The target is glutaredoxin-dependent arsenate reductase from Bacteroidota.

Target sequence: MVVYHNPKCRKSRAGLEYVRKHDPSATVVEYIREGISPEEVKKLISMLGIRPVELVRTQEDYYRENLKDTHPSDEEWYHILAENPRLIRRPVVVSNGKAVIADPPEKAGIFFNNQ

Starting minibinder sequence: SKKLKEAIKKIKRARIILIALRANGKVPSSDPDKVGRIAKEIKKLAGKSKLLKKIVKLIREVVKLFREGDPKNAKKIKRKIKEITRLKKKAAKA

Predicted complex (target, then binder):
């Protein structure tokens, strides 16, 4: 189980705490500090089963000033998010080729129902 | 100002293409040409605006650096894209 985490974000900390309560061995990826590739972003979006814009924090000034109403393609989104990882909604919890945005934290509960 | 809003939209679009080009590490010849055409459209919208004209100049400089294909240009391209973003923000406030 892998948690894509931003330690400066309250929602990300809450989601990680929930996951670690149920799986203390969960691996943490600090994707802003470590970086994230466009290929990793594409994989996350695919596992989440969402459109790329649904992974975006649209309340960010960067989004409103630079991206709103520009209609990026999927490929452009992968590069935009890799270059600007603070835009990525978090935490993202990955298990067995499936992913969820654990905000609220209990959305990750699907991984702990013995399925 | 309708023309200014349209110019800002086109500058945003050019930036998105430039970010994708920079991140890929390889520049398709058609994508720099697309950005060049967007720059011409922005120039038509710029009128007397020295600020918009400066943005057009920077976009054209980045296209030129991409066409050179020299990996040493990577930091210079990054700096110029940041400056385009700064000037766009200033123009949007005007």
């Amino acid at each position: 189980m892998v948690v894509y985490h931003n330690p400066k974000c309250r929602k990300s900390r809450a989601g990680l705490e929930y996951v670690r309560k149920h799986d203390p061995s969960a691996t943490v990826v600090e994707y802003i500090r470590e970086g994230i590739s466009p290929e990793e972003v594409k994989k996350l979006i695919s596992m989440l089963g969402i459109r790329p814009v649904e992974l975006v924090r649209t309340q960010e000034d960067y989004y409103r000033e630079n991206l709103k109403d520009t209609h990026p393609s999927d490929e452009e989104w992968y590069h935009i998010l890799a270059e600007n990882p603070r835009l990525i909604r978090r935490p993202v919890v990955v298990s067995n080729g499936k992913a969820v945005i654990a905000d609220p934290p209990e959305k990750a509960g699907i991984f702990f129902n013995n399925q | 100002s309708k023309k200014l809003k349209e110019a800002i939209k086109k500058i945003k679009r050019a930036r998105i293409i430039l970010i994708a080009l920079r991140a890929n590490g390889k520049v398709p010849s058609s994508d720099p040409d697309k950005v060049g055409r967007i720059a011409k459209e922005i120039k038509k919208l710029a009128g007397k605006s020295k600020l918009l004209k400066k943005i057009v100049k920077l976009i054209r400089e980045v296209v030129k650096l991409f066409r050179e294909g020299d990996p040493k240009n990577a930091k210079k391209i990054k700096r110029k894209i940041k400056e385009i973003t700064r000037l766009k923000k200033k123009a949007a406030k005007a």

All structures and outcomes here are computed predictions, not measurements.

## Trial 1

Is the binder variant K12L/R15V predicted to bind more strongly or more weakly than the starting design?

Result: More weakly. In the binder's first helix, K12 hydrogen-bonds to the backbone of target E65 and rests against N66 and T70, while R15 hydrogen-bonds to target Y62 and touches N66. Leucine and valine side chains cannot form those bonds, which may explain why the variant has no reliable pose. The starting design remains the incumbent.

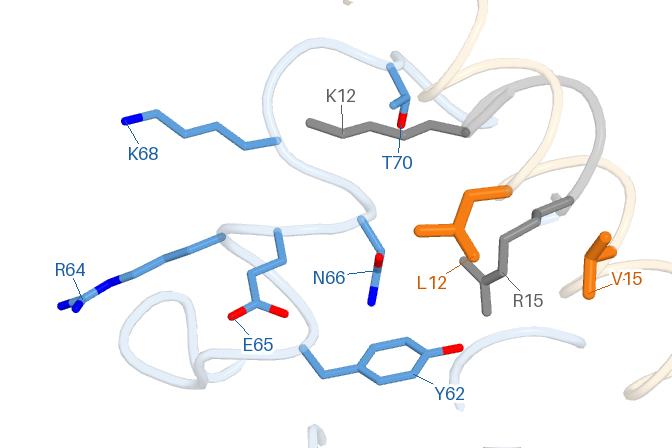
K12L/R15V near target Y62, E65, N66 and T70, with old side chains gray, new ones orange and target residues blue. In every panel, a dashed line is a polar contact in that particular model; the text follows the consensus of the predictions, so the two can differ.

## Trial 2

Would R22K strengthen the predicted grip on the target?

Result: Yes. At this first-helix position, arginine and lysine both form a salt bridge with target E83. The shorter lysine may fit better, but the contacts do not explain the gain. R22K is carried forward.

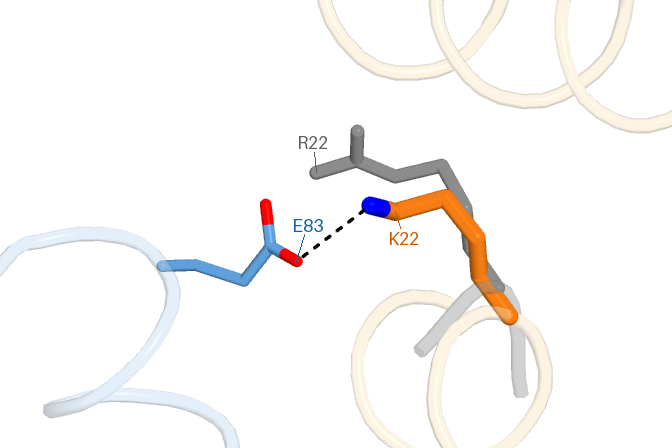
R22K beside target E83.

## Trial 3

Claim: K12L/R15Y/K88E is a better predicted binder than the incumbent. Agree or disagree?

Result: Disagree; it is far worse, with no dependable pose. Besides replacing binder K12 and R15, it removes K88 in the fourth helix, which hydrogen-bonds to target N66 and the E65 backbone. A glutamate there could be repelled by E65, though no single mutation can be blamed.

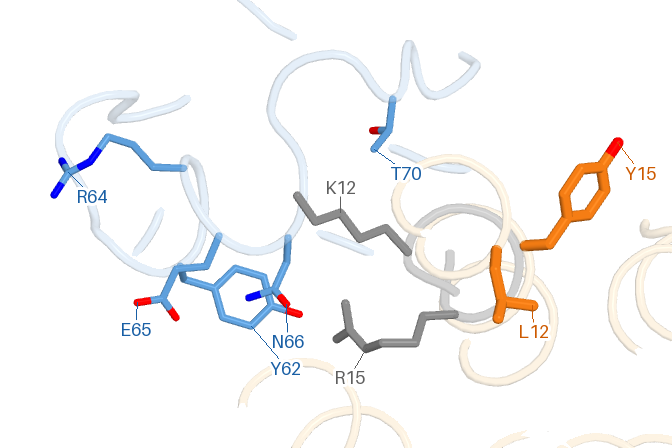
K12L/R15Y, laid onto the earlier design's pose, near target Y62, E65, N66 and T70.

## Trial 4

Does K12F undermine the incumbent's modelled binding?

Result: Yes, severely. This mutation alone leaves the binder without a credible placement. Lysine offers a flexible chain to lie along target N66 and T70, and an amine for the E65 backbone. A bulky ring with no hydrogen-bond donor probably cannot do both jobs.

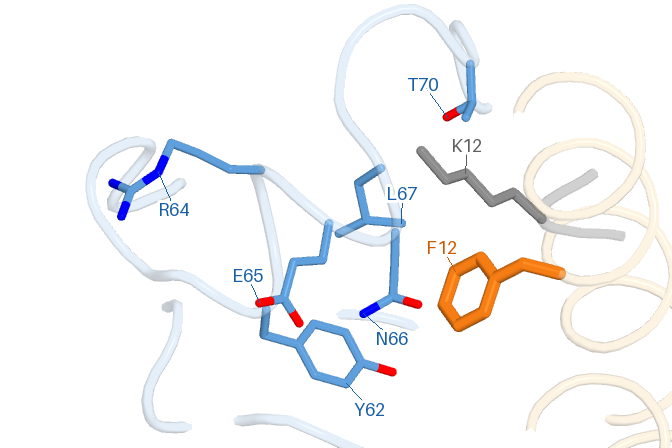
K12F near target E65, N66 and T70.

## Trial 5

Does A23G improve predicted binding, or is it a liability?

Result: It improves it greatly. Binder A23 sits against target H79, whereas glycine only grazes it, and binder R13 gains a hydrogen bond to the backbone of target T70. Glycine usually destabilizes a helix, but here removing a methyl group may let the first helix settle more comfortably. A23G is kept.

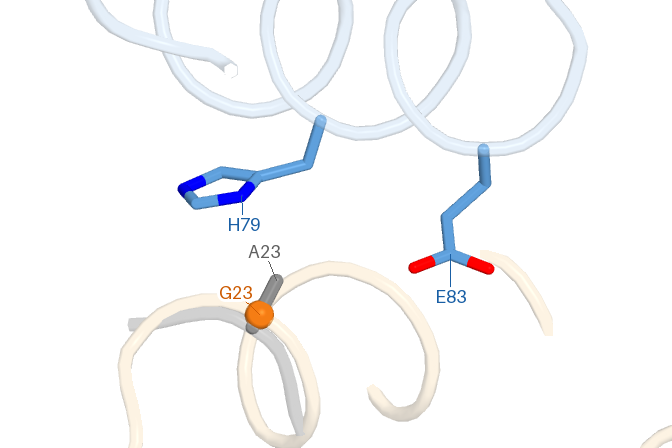
A23G near target H79 and E83.

## Trial 6

Which better describes R13E/K88Q: a stronger predicted binder than the incumbent, or a weaker one?

Result: A much weaker one, lacking a reliable pose. Binder R13 forms a salt bridge with target E76 as well as its bond to T70, so glutamate likely turns attraction into repulsion. Glutamine at binder position 88 also removes a positive charge near target E65. Either could contribute.

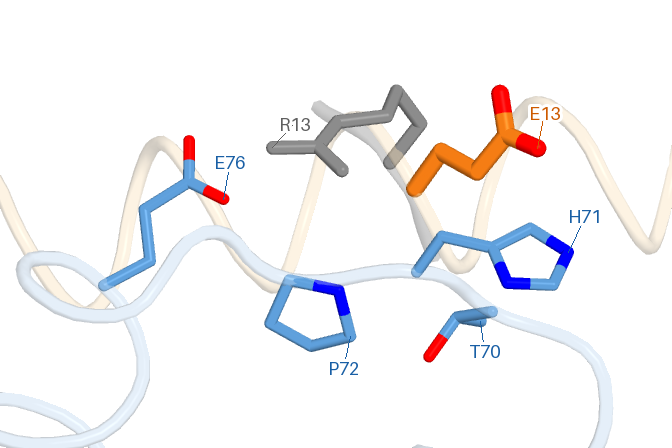
R13E near target T70, H71, P72 and E76.

## Trial 7

Would K12R/R15W/K22P tighten the modelled grip?

Result: No, it loosens it drastically, and no convincing complex emerges. Arginine keeps the charge at binder position 12, but tryptophan replaces the arginine that bonds to target Y62. Proline cannot form the salt bridge to target E83 and may distort the first helix. Their separate effects are unknown.

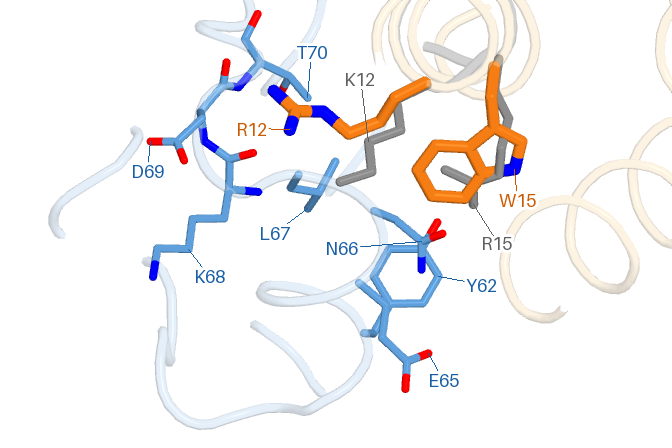
K12R/R15W, laid onto the earlier design's pose, near target Y62, E65, N66 and T70.

## Trial 8

Claim: I16R/A20S/K93R should bind better than the incumbent. Agree or disagree?

Result: Disagree; predicted binding is far worse and the pose is uncertain. Binder I16 nestles among target L67, T70, E76 and I80, a partly nonpolar patch that plausibly resists a long, charged arginine. Serine also adds polarity where binder A20 meets target H79, while binder K93 has no lasting contact to lose.

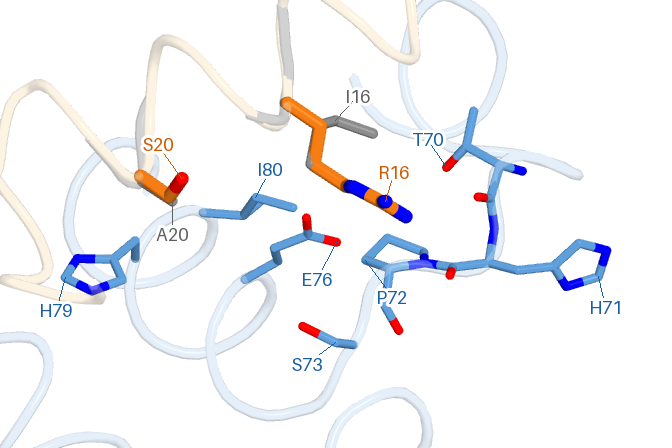
I16R/A20S, laid onto the earlier design's pose, near target T70, E76, H79 and I80.

## Trial 9

Does A20Y/N24K erode the incumbent's predicted binding?

Result: No, it builds on it. Binder A20 reaches only target H79, but tyrosine spreads across E75, E76 and H79. Binder position 24 stays marginal, with asparagine brushing target E75 and H79 and lysine brushing H79. The ring's broader contact is the likelier source of the gain, which comes even though binder R13 loses its bond to target T70. Both mutations are carried forward.

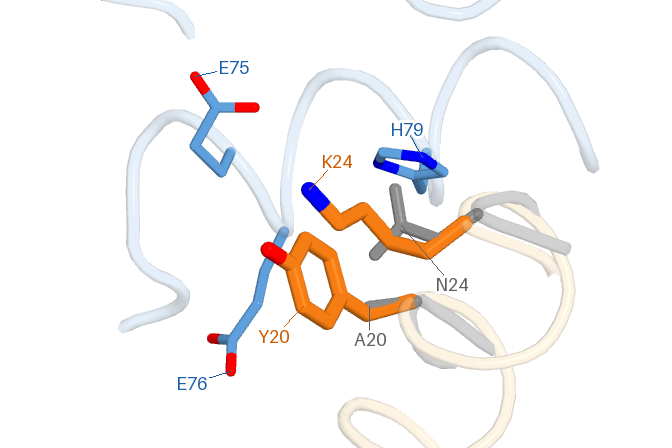
A20Y/N24K near target E75, E76 and H79.

## Trial 10

Is G23K/I55V an asset or a liability for predicted binding?

Result: A serious liability. The new binder K23 lies against target E83 and forms a salt bridge with it, and binder K12 gains contact with target E65. However, binder K22 loses its own bridge to E83, and binder I16 and I19 part from target I80 and H79, respectively. The added bulk seems to displace the helix. Binder position 55, in the third helix, makes no steady contact with either side chain.

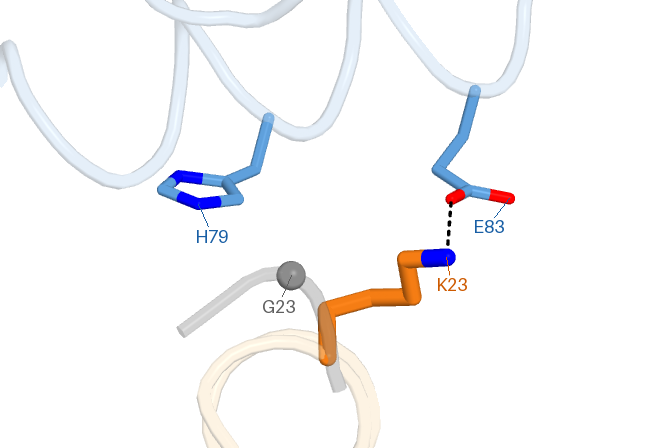
G23K near target H79 and E83.

## Trial 11

Is I16R/K78L expected to bind more strongly or more weakly than the incumbent?

Result: Far more weakly, with no trustworthy pose. Binder I16 here contacts target L67, T70, P72, E76 and I80, whereas K78 in the fourth helix only skims target E83. Placing a charge in the nonpolar patch is again the likelier cause.

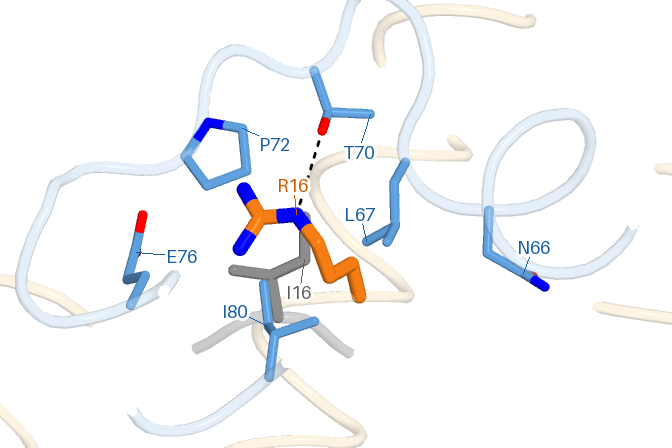
I16R near target L67, T70, P72, E76 and I80.

## Trial 12

Would I16F/G23Y give a firmer predicted hold?

Result: No, a much weaker one, and the binder finds no clear placement. Phenylalanine keeps binder position 16 nonpolar but may be too large for the space by target L67 and I80. Tyrosine at binder position 23 may likewise crowd target H79, so the trial cannot separate the two.

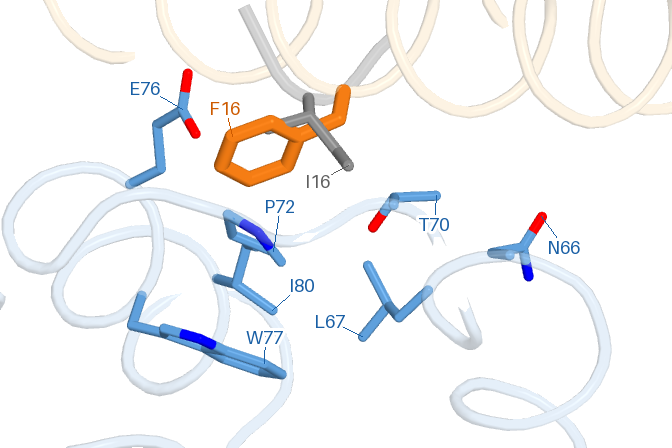
I16F near target L67, T70, P72, E76 and I80.

## Trial 13

Claim: K88D improves on the incumbent's computed binding. Agree or disagree?

Result: Disagree; it is far worse. Binder K88 hydrogen-bonds to target N66 and the E65 backbone, while the short, negative aspartate holds no steady contact. The effect spreads to the first helix: binder K12 leaves target T70, and binder R15 trades its bond to target Y62 and its packing against N66 for a hydrogen bond to N66. K88 thus appears to brace this end of the interface.

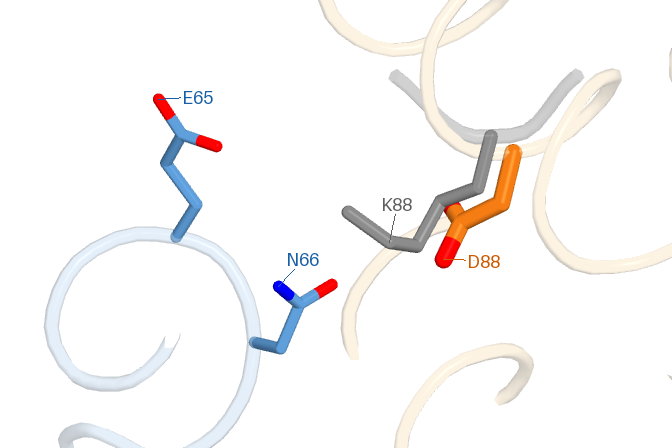
K88D near target E65 and N66.

## Trial 14

Does I16T/K22A undercut the incumbent's predicted grip?

Result: Yes, sharply, leaving no dependable pose. Threonine is branched like isoleucine but smaller and more polar, so it probably fills the patch at target L67 and I80 poorly. Alanine at binder position 22 also gives up the salt bridge to target E83.

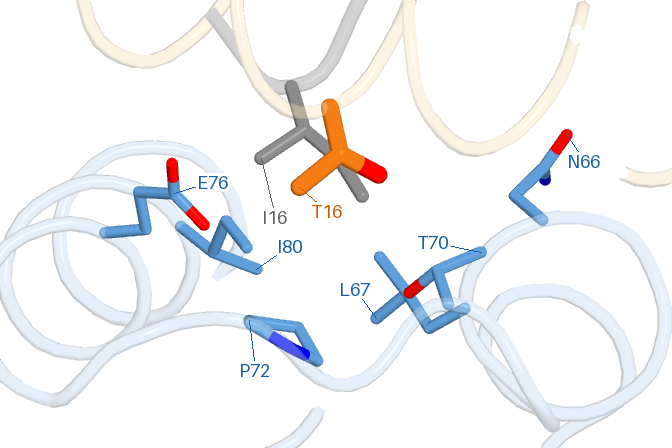
I16T near target L67, T70, P72, E76 and I80.

## Trial 15

Does Y20I/K22R help or hinder modelled binding?

Result: It hinders it. Isoleucine still touches target E76 and H79 but misses E75, and binder I19 loses H79. Arginine keeps the bridge to target E83, although it fared worse than lysine in trial 2, so both mutations may contribute. New hydrogen bonds from binder R13 to the target T70 backbone and from binder R15 to target N66 do not compensate.

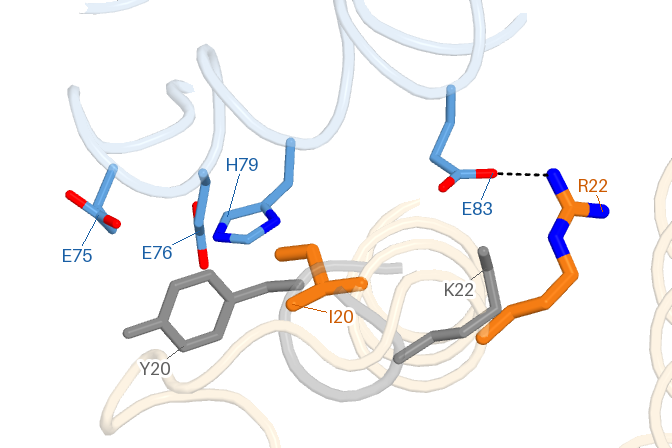
Y20I/K22R near target E75, E76, H79 and E83.

## Trial 16

Is I17L/P28A/G36S a stronger or a weaker predicted binder than the incumbent?

Result: A stronger one. Binder position 17 only grazes target E76 before and after, while position 28 in a loop and position 36 in the second helix make no steady target contact. The contacts leave the gain unexplained, though subtle changes to the binder's own fold are possible. All three mutations are kept.

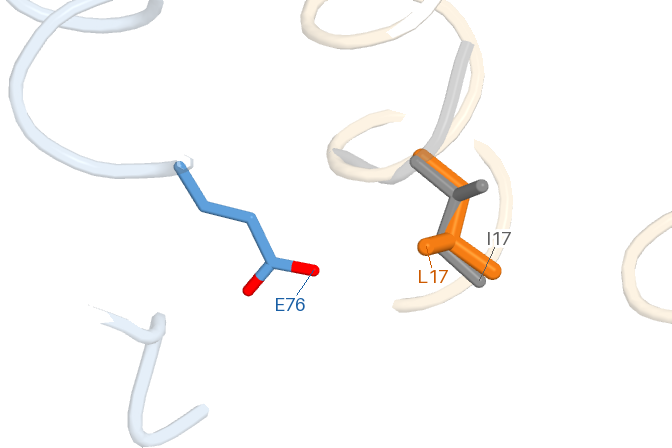
I17L beside target E76.

## Trial 17

Would I16R/S30E/K89L strengthen the predicted grip?

Result: No, it weakens it greatly, and no reliable pose remains. Arginine again replaces the isoleucine lying against target L67 and I80. Leucine removes the salt bridge between binder K89, in the fourth helix, and target E65, while binder S30 has no steady contact. Both interface changes are plausible causes.

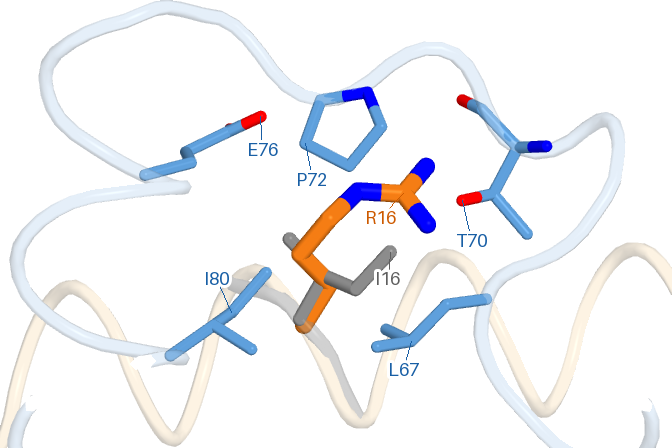
I16R, laid onto the earlier design's pose, near target L67, T70, P72, E76 and I80.

## What the predictions favor

The best design comes from trial 16 and carries I17L/A20Y/R22K/A23G/N24K/P28A/G36S. It has a confidently modelled interface and is predicted to bind far better than the start.

Final sequence: SKKLKEAIKKIKRARILLIYLKGKGKVASSDPDKVSRIAKEIKKLAGKSKLLKKIVKLIREVVKLFREGDPKNAKKIKRKIKEITRLKKKAAKA

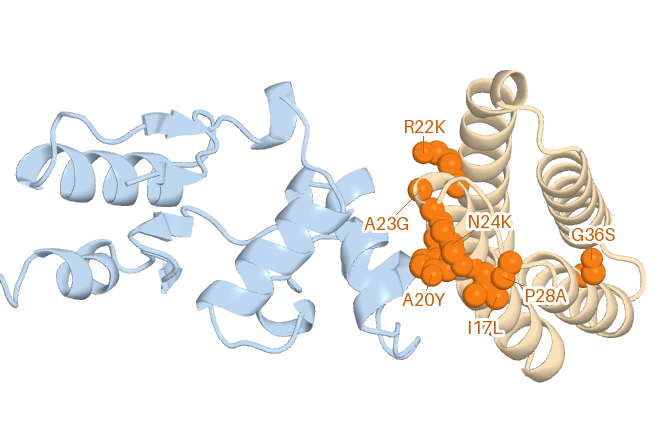
The whole final complex, with the target pale blue, the binder pale orange and side chains that differ from the start as orange spheres.

The predictions favor a nonpolar center surrounded by positive side chains. At the center, binder I16 fits against target L67, T70, E76 and I80, and every variant replacing it fares far worse, though always alongside other mutations. Nearby, binder I19 lies against target H79 and E83, and a broad ring such as Y20 covers target E75, E76 and H79. Binder position 23 does best as glycine.

Around this center, binder K12, R15 and K88 supply hydrogen bonds to target Y62, N66 and the E65 backbone, and single mutations support keeping both lysines. Binder R13, K22 and K89 pair with target E76, E83 and E65, respectively, with lysine preferred over arginine at position 22.

The predictions argue against acidic side chains facing these glutamates, nonpolar replacements for the hydrogen-bond donors, charge or a change of size at binder position 16, and bulk at position 23, even when it adds a salt bridge.